Interviewer: The starting design is an antibody Fv, and its target is an HTH araC/xylS-type domain-containing protein from an Aerophobetes bacterium.

Target sequence: MRQRYPIQMQVVEKDSGNIVFKASLPVESIFNSSSKFDELLAYVERKYTQTIRECKELLKRSTFQKRANSKVYWIIGDSILKFMRSLEDTPFYLRNQCAFFARDLGLSQTSIWKIIRFRKKFPKKDLIDPTIPWSLYREGRVELSR

Starting design: VH: QVQLQESGPGLVKPSETLSLTCTVSGGSGSSSNRYAGWIRQPPGKGLEWIGSIFRLGLPVYNPSLKSRVTISVDTSKNQFSLKMNSMTAADTAVYYCARAGRLEDDDDLQGAKGAFDYWGQGTLVTVSS VL: QSALTQPPSVSGAPGQRVAISCTGSSAFNLADNVIHWYQQLPRTAPKLLIYGDNNRPSGVPDRFSGSQSGTSASLVITGLQPEDEADYFCQSLDPSVYLYVFGTGTKVTVL

Structure prediction before any mutation:
């Protein structure tokens, strides 16, 4: 199990003071421009907030249907991966990404990790069999047949 | 087939400013450039990271060099550049530009961060009086 | 300025196994960081060999592998070939000061 020692920083929602994103980020002193640093922080906060909003809507839809649709969890995993990949275009080094998503989506860190693992294992949504329960996909019991 | 090519003077006088440009070509079939950087290697010695610039933002510099280094990007020309002030004989080295595209198959979402998968051929810069 | 120490040289006969260590200082614990490895053939630029501890980019033979244990990482070359004679560098990011650190380098000689 690998650990990282990033510089500690919190992204705080400006108007409410609520912590909306908690990560270890480079300190401002490493950068030559504090205004560009602030712009990039705001960008990351907006992307994270939008990802959370989208995933919450998908989770609400899944709960309403009474049977978890594994394709919905595939889309959730895809959204999380897209956020993390957009972040790789920045100097920000984030630790414990699963913890932030778990807190904000109301899931366990293990559940978030399993959703991501599932999305990586099945690179196309069309490979998901809707008759197979999410629990089997979640636990890695389904193999890629094609 | 991304290709990187350094260009600039091979000889710099002490106290003068080094200016190098890296031109990126062949990228139409490649992943988006995620970040780019400059690394140097004194003859017969190891590699030293100078600094990087990310697609969405800020340059980040080696703390020991930060006071005299500037990295910039010209996206219209697919170029990024290095300026290093106050050159001394200790700065004689081969200067490489390098970049990273997207690297897959990592158990950690950020496990490829910091790696450079494409390098230029390098250009020797000699600082001589 | 390198917090990553490698042996200056390692040698082996063709077909043998060699290992190159990369050891962090007490202030820079490798167990907490991802390690990348580069091969530098004579008079050429470095080439990414291993990233993210043990991932091979396309085109890198499977006789190259990485491992990590505690404060040390290793690059392992099995079935040593004459073309593996090169310098090898580990690399990691020190997030506390945002410094990309290269190891001191190891020359591999094929006997």
């Amino acid at each position: 199990m690998r650990q990282r020692y990033p510089i500690q920083m919190q992204v705080v929602e400006k108007d409410s003071g609520n912590i909306v994103f908690k990560a270890s980020l480079p300190v401002e002193s490493i950068f030559n421009s504090s205004s560009k640093f602030d712009e990039l922080l705001a960008y990351v906060e907006r992307k994270y907030t939008q990802t959370i909003r989208e995933c919450k809507e998908l989770l609400k839809r899944s709960t309403f249907q009474k049977r978890a649709n594994s394709k919905v969890y595939w889309i959730i995993g895809d959204s999380i991966l897209k956020f993390m990949r957009s972040l790789e275009d920045t100097p920000f080094y984030l630790r414990n990404q699963c913890a932030f998503f778990a807190r904000d989506l109301g899931l366990s860190q293990t559940s978030i990790w399993k959703i991501i693992r599932f999305r990586k294992k099945f690179p196309k949504k069309d490979l998901i069999d809707p008759t197979i329960p999410w629990s089997l996909y979640r636990e890695g019991r389904v193999e890629l047949s094609r | 087939q991304v290709q990187l090519q350094e260009s600039g003077p091979g000889l710099v006088k002490p106290s003068e400013t080094l200016s190098l440009t890296c031109t990126v070509s062949g990228g139409s079939g490649s992943s988006s450039n995620r970040y780019a950087g400059w690394i140097r290697q004194p003859p017969g010695k190891g590699l030293e990271w100078i600094g990087s610039i990310f697609r969405l933002g800020l340059p980040v510099y080696n703390p020991s060099l930060k006071s005299r280094v500037t990295i910039s990007v010209d996206t219209s020309k697919n170029q990024f550049s290095l300026k290093m002030n106050s050159m001394t004989a200790a700065d004689t080295a081969v200067y490489y530009c390098a970049r990273a595209g997207r690297l897959e198959d990592d158990d950690d979402l950020q496990g490829a961060k910091g790696a450079f998968d494409y390098w230029g051929q390098g250009t020797l810069v000699t600082v001589s009086s | 300025q390198s917090a990553l120490t490698q042996p200056p040289s390692v040698s082996g006969a063709p077909g043998q196994r060699v290992a190159i260590s990369c050891t962090g200082s007490s202030a820079f614990n490798l167990a907490d960081n991802v390690i990348h490895w580069y091969q530098q053939l004579p008079r050429t630029a470095p080439k990414l060999l291993i990233y993210g501890d043990n991932n091979r980019p396309s085109g890198v033979p499977d006789r190259f592998s990485g491992s990590q244990s505690g404060t040390s990482a290793s690059l392992v070359i099995t079935g040593l070939q004459p073309e593996d004679e090169a310098d090898y560098f580990c690399q990691s990011l020190d997030p506390s000061v945002y410094l990309y650190v290269f190891g001191t380098g190891t020359k591999v000689t094929v006997l």

How do they sit together?

Designer: The prediction finds no reliable placement for the antibody. Every structure here, and every rise, fall or lack of change in binding, is a computational estimate rather than a measurement. Residues are numbered sequentially along each chain, and each mutant is compared with the parent, the best design so far.

Interviewer: What does light-chain Tyr98→Ile do?

Designer: Predicted affinity is about the same. This CDR-L3 position has no dependable placement with either side chain, so contacts offer no explanation. The parent stays.

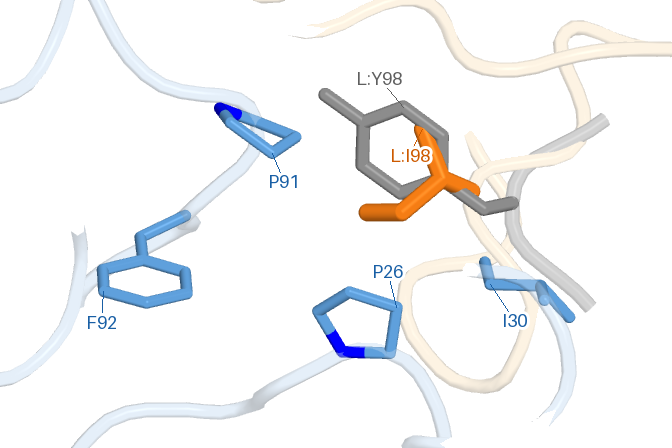
Light-chain Tyr98→Ile near target Ile30 and Pro91, with the old side chain gray, the new one orange and target residues blue. Dashes in these pictures mark polar contacts in a single prediction; only those that persist from model to model count as bonds in the text.

Interviewer: And heavy-chain Arg55→Lys, in CDR-H2?

Designer: The predicted effect is neutral. Lysine keeps the positive charge and rests against target Asp89, where arginine has no settled position, but the edit is not retained.

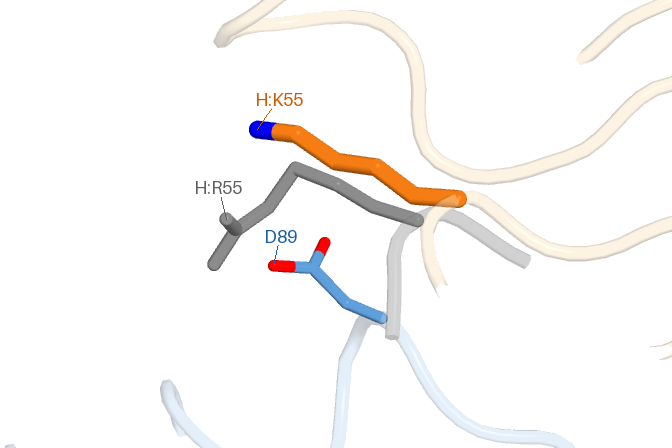
Heavy-chain Arg55→Lys beside target Asp89.

Interviewer: What about heavy-chain Arg34→Ser/Phe54→Ile/Arg102→Ser/Leu109→Arg?

Designer: Computed binding goes down. The edits span all three heavy-chain CDRs, and neither version docks convincingly, so I cannot single out a cause.

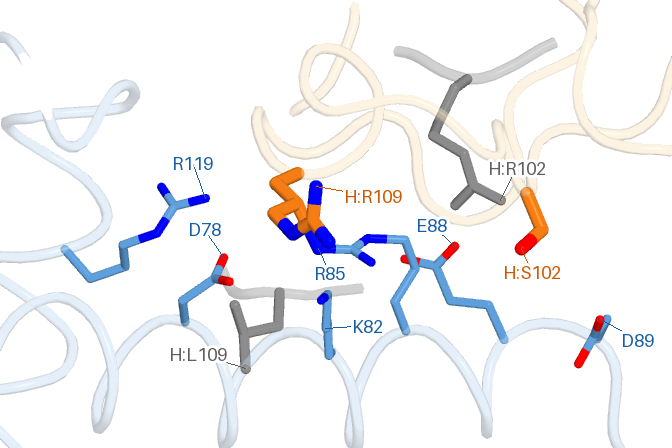
Heavy-chain Arg102→Ser/Leu109→Arg near target Arg85, Glu88 and Asp89, with the old binder laid onto the new pose.

Interviewer: How does light-chain Pro95→Lys fare?

Designer: Predicted affinity is lower. A flexible, charged side chain replaces a rigid ring in CDR-L3, but with both poses uncertain, no contact accounts for the drop.

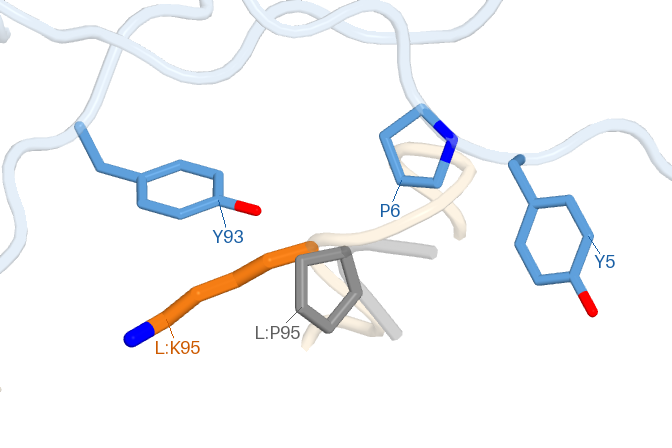
Light-chain Pro95→Lys near target Tyr5, Pro6 and Tyr93.

Interviewer: Take heavy-chain Leu58→Ile/Asp106→Glu/Leu109→Pro with light-chain Ala31→Gly.

Designer: Computed binding is essentially unchanged. Contacts do appear: heavy-chain Ile58 meets target Phe31, Leu40 and Pro91, while heavy-chain Pro109 meets target Leu81 and Met84. Heavy-chain Glu106 only grazes target Lys120, and light-chain Gly31 holds nothing steadily. The starting design remains the parent.

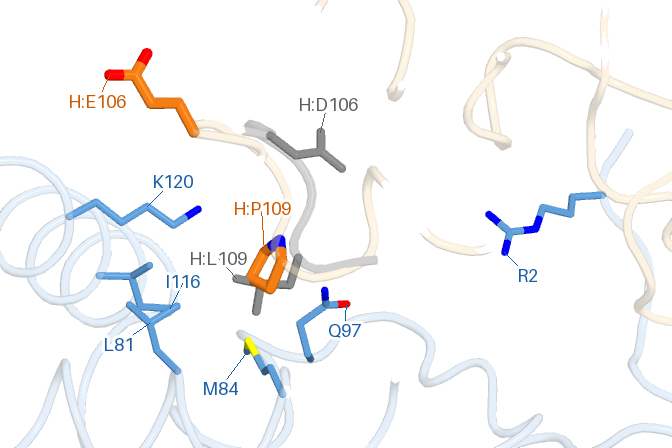
Heavy-chain Asp106→Glu/Leu109→Pro near target Leu81, Met84 and Lys120.

Interviewer: What happens with heavy-chain Pro59→Thr?

Designer: The modelled interaction gets much stronger. Previously without a settled position, this CDR-H2 residue now packs against target Asn32 and hydrogen-bonds to it, including backbone to backbone. Threonine offers a backbone NH and a hydroxyl, both absent from proline, which plausibly anchors the loop. This mutant becomes the parent.

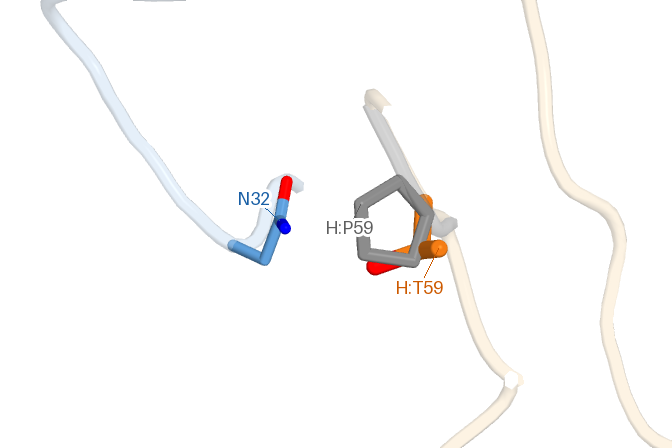
Heavy-chain Pro59→Thr beside target Asn32.

Interviewer: And heavy-chain Arg55→Ser?

Designer: Predicted affinity is far lower. In the parent, arginine lies against target Leu40, Tyr43 and Asp89, making both a salt bridge and a backbone hydrogen bond with Asp89. With serine, the pose becomes unreliable. Reach and positive charge probably matter; lysine has both, though its neutral result comes from the undocked starting design.

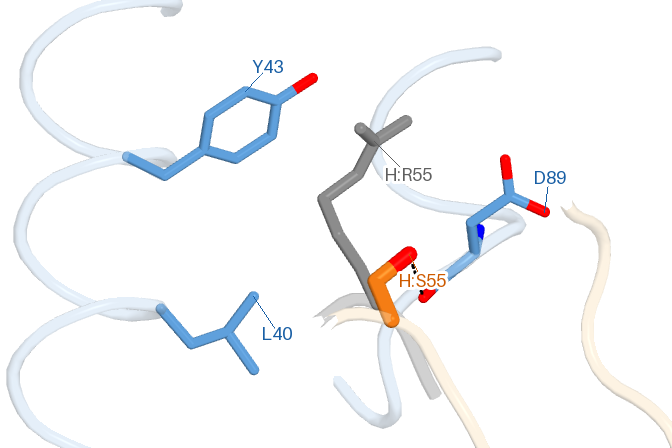
Heavy-chain Arg55→Ser near target Leu40, Tyr43 and Asp89.

Interviewer: What about its neighbor, heavy-chain Phe54→Ile?

Designer: The predicted effect is strongly negative. The ring covers target Asp89, Thr90 and Pro91, whereas the mutant has no trustworthy pose. Isoleucine is hydrophobic too, so I infer that this loop prefers a broad, flat face.

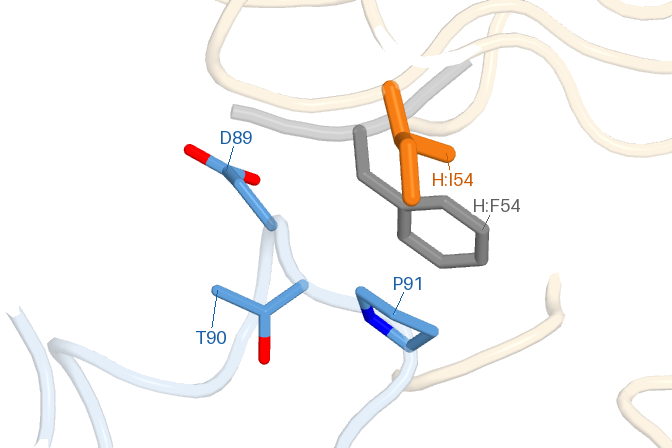
Heavy-chain Phe54→Ile near target Asp89, Thr90 and Pro91.

Interviewer: How about heavy-chain Phe54→Asn/Leu56→Glu/Asp106→Trp with light-chain Val34→Tyr?

Designer: Computed binding goes down sharply, and the docking becomes uncertain. The heavy-chain Phe54 ring is gone again. Heavy-chain Leu56, which packs against target Glu39 and Leu40, becomes an acid that could repel Glu39. The other two positions touch little in the parent. Those CDR-H2 edits are suspects, but neither is isolated.

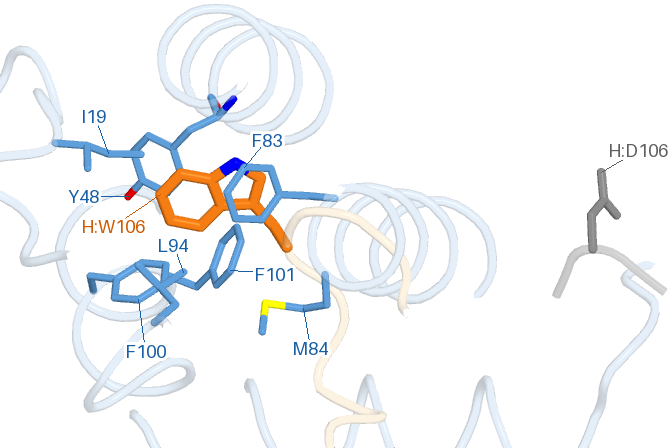
Heavy-chain Asp106→Trp near target Phe83, Met84 and Leu94, with the mutant laid onto the parent's pose.

Interviewer: And light-chain Val34→Phe?

Designer: Predicted affinity holds about level. This CDR-L1 valine only brushes target Arg4 and Tyr5, and phenylalanine finds no lasting contact, so little is traded. The parent keeps valine.

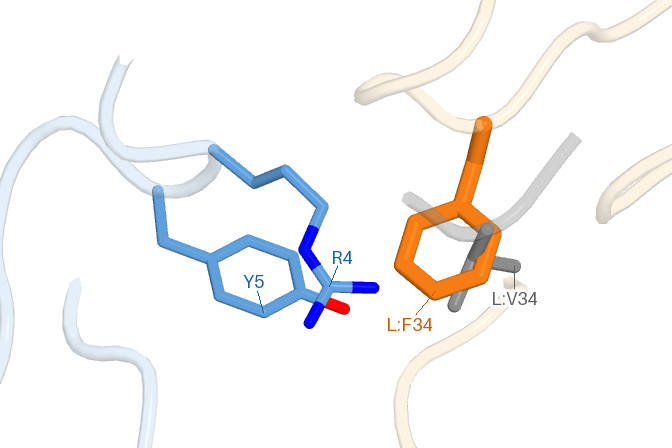
Light-chain Val34→Phe near target Arg4 and Tyr5.

Interviewer: What comes of heavy-chain Tyr35→Trp/Leu58→Ile/Asp106→Tyr with light-chain Tyr98→Phe?

Designer: The modelled interaction gets much weaker, and the pose shifts. Light-chain residue 98 loses its hydroxyl and its hydrogen bond to the target Pro91 backbone. Heavy-chain residue 58 trades target Lys36 and Phe37 for Leu40, while heavy-chain Trp35 skims target Glu88 and Asp89 as tyrosine does. Heavy-chain Thr59 loses its backbone bonds to target Asn32. New CDR-H3 bonds to target Lys120, one from heavy-chain Tyr106, apparently cannot compensate. No single edit can be blamed.

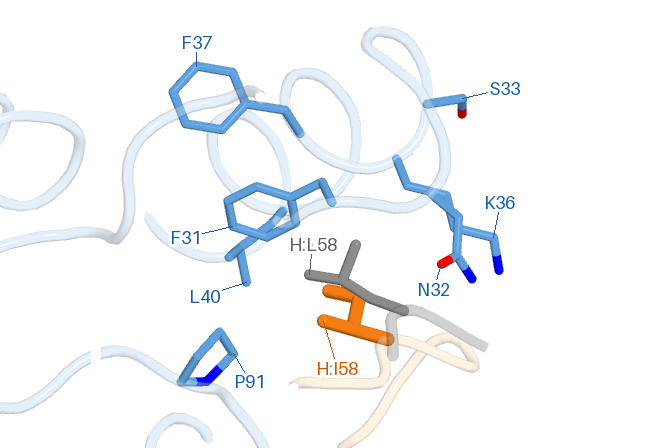
Heavy-chain Leu58→Ile near target Phe31, Lys36, Phe37 and Leu40.

Interviewer: What does light-chain Asn33→Gln do?

Designer: Computed binding stays about where it is. A hydrogen bond with target Arg4 gives way to one with the target Gln3 backbone. Elsewhere, heavy-chain Arg34 gains a salt bridge to target Glu88, while light-chain Tyr98 loses its bond to target Pro91. These may cancel, and the edit is set aside.

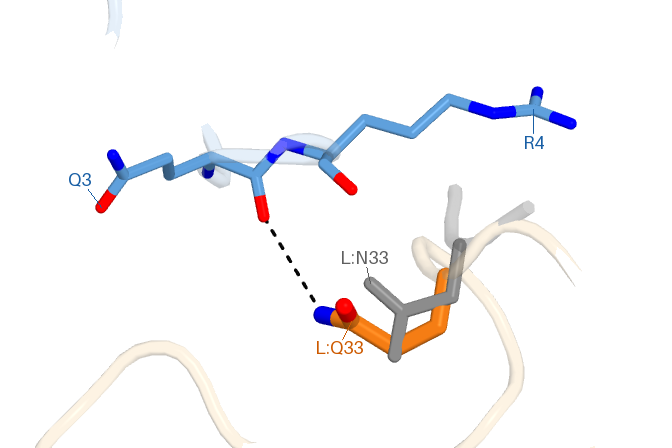
Light-chain Asn33→Gln near target Gln3 and Arg4, with the old binder laid onto the new pose.

Interviewer: And light-chain Tyr98→Arg?

Designer: Predicted affinity is much lower. Tyrosine nestles among target Pro6, Ile30, Phe31 and Pro91 and hydrogen-bonds to the Pro91 backbone; arginine leaves no reliable pose. A charge probably suits this hydrophobic patch poorly. Isoleucine's neutral result says little, since that parent has no settled interface to lose.

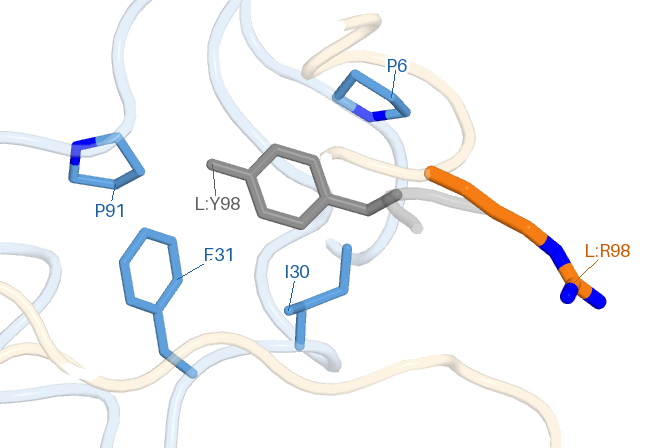
Light-chain Tyr98→Arg near target Pro6, Ile30, Phe31 and Pro91.

Interviewer: How does light-chain Pro95→Tyr fare?

Designer: The predicted effect is positive, and this mutant takes over as parent. Packing moves from target Arg4 and Tyr5 to Tyr5 and Pro6. Light-chain Tyr98 lets go of target Pro6, and heavy-chain Lys66 loses a bond to target Ser29. An aromatic ring may suit these target rings; given the lysine result, simply removing proline seems insufficient.

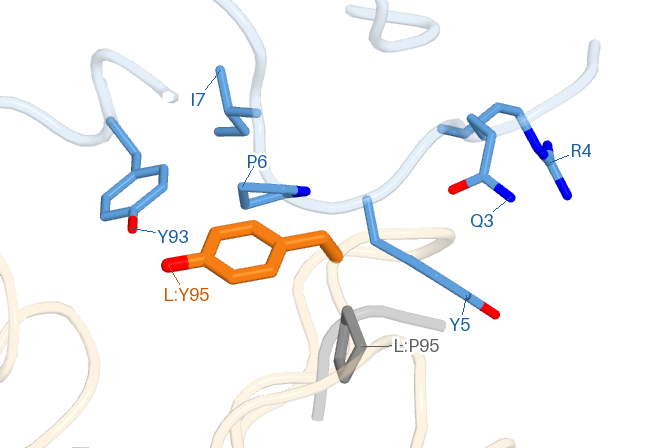
Light-chain Pro95→Tyr near target Arg4, Tyr5 and Pro6.

Interviewer: What about light-chain Asn33→Trp?

Designer: The modelled interaction is much the same. On this parent, neither side chain keeps a steady hold on the target, so asparagine stays.

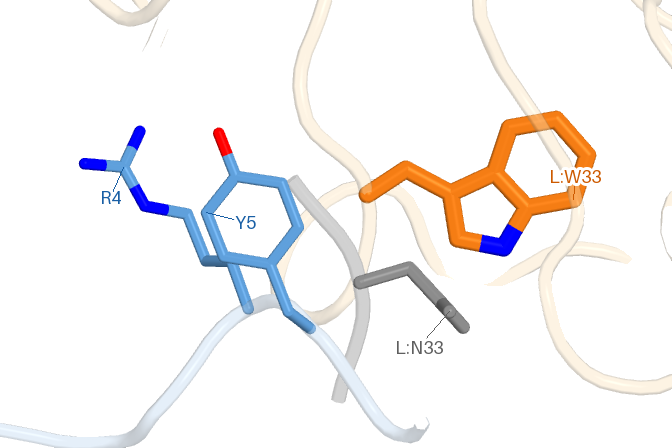
Light-chain Asn33→Trp near target Arg4 and Tyr5.

Interviewer: And heavy-chain Lys113→Phe with light-chain Asn33→Trp/Val34→Phe/Val97→Ile?

Designer: Computed binding goes up, and all four edits carry forward. In CDR-H3, residue 113 exchanges hydrogen bonds to the backbone of target Leu87, Thr90 and Phe92 for packing against Tyr5, Pro91, Phe92 and Tyr93. Two previously unengaged light-chain positions join in: Trp33 meets target Tyr5 and Pro6 and hydrogen-bonds to Arg4, while Phe34 meets target Arg4, Tyr5 and Tyr93. Light-chain Asp32 gains a backbone bond with target Tyr5, and light-chain residue 97 still just grazes target Ile30.

Interviewer: Which edit deserves the credit?

Designer: I cannot assign it. Light-chain Trp33 and Phe34 are each neutral alone, the latter on an earlier parent, so the rings may work as a cluster.

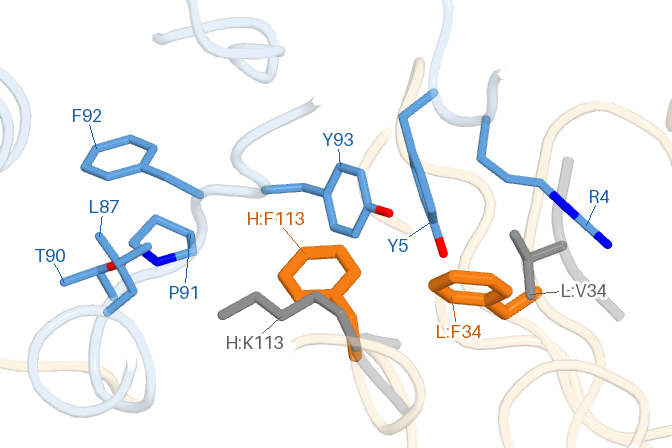
Heavy-chain Lys113→Phe and light-chain Val34→Phe near target Arg4, Tyr5, Pro91, Phe92 and Tyr93.

Interviewer: What does heavy-chain Gln110→Asn do?

Designer: Predicted affinity is far lower. This CDR-H3 glutamine packs against target Met84 and Tyr93 and hydrogen-bonds to the backbone of Phe92 and Leu94. Asparagine loses Met84 and Phe92, though it gains a bond to target Gln97. The pose shifts, separating heavy-chain Phe113 and light-chain Asp32 from target Tyr5. Being one carbon shorter, the amide probably cannot bridge both backbone sites. Glutamine stays.

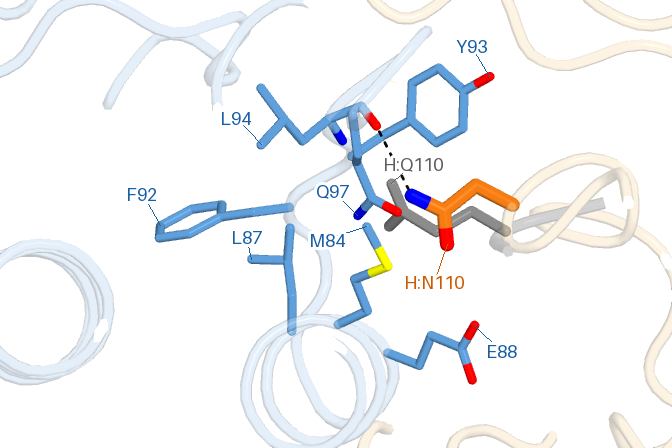
Heavy-chain Gln110→Asn near target Met84, Phe92, Leu94 and Gln97.

Interviewer: Which design comes out best overall?

Designer: The one carrying heavy-chain Pro59→Thr/Lys113→Phe and light-chain Asn33→Trp/Val34→Phe/Pro95→Tyr/Val97→Ile. Its predicted affinity is far higher than the starting design's, and its interface is modelled with confidence.

Final design: VH: QVQLQESGPGLVKPSETLSLTCTVSGGSGSSSNRYAGWIRQPPGKGLEWIGSIFRLGLTVYNPSLKSRVTISVDTSKNQFSLKMNSMTAADTAVYYCARAGRLEDDDDLQGAFGAFDYWGQGTLVTVSS VL: QSALTQPPSVSGAPGQRVAISCTGSSAFNLADWFIHWYQQLPRTAPKLLIYGDNNRPSGVPDRFSGSQSGTSASLVITGLQPEDEADYFCQSLDYSIYLYVFGTGTKVTVL

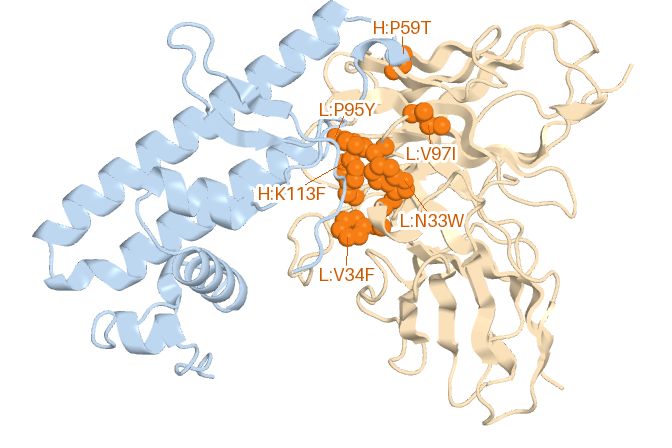
The whole final complex, with the target pale blue, the binder pale orange and side chains that differ from the start as orange spheres.

Interviewer: So what does this target want from a binder?

Designer: The predictions favor a firmly seated CDR-H2. On the heavy chain, that means threonine at 59 for hydrogen bonds with target Asn32, a long positive side chain at 55 for target Asp89, an aromatic at 54 over target Pro91, and leucines at 56 and 58 against target Leu40 and Phe37 respectively. Heavy-chain Gln110 needs its full length to reach the target backbone.

They also favor rings around target Tyr5, Pro91 and Tyr93, supplied by heavy-chain Phe113 and light-chain Trp33, Phe34, Tyr95 and Tyr98. Salt bridges complete the model: heavy-chain Arg34 and Arg102 with target Glu88, heavy-chain Glu104 with target Arg85, and light-chain Asp53 with target Arg4, though none is tested alone.

They disfavor proline at heavy-chain 59, the smaller replacements tried at heavy-chain 54, 55 and 110, and positive charge at light-chain 95 or 98.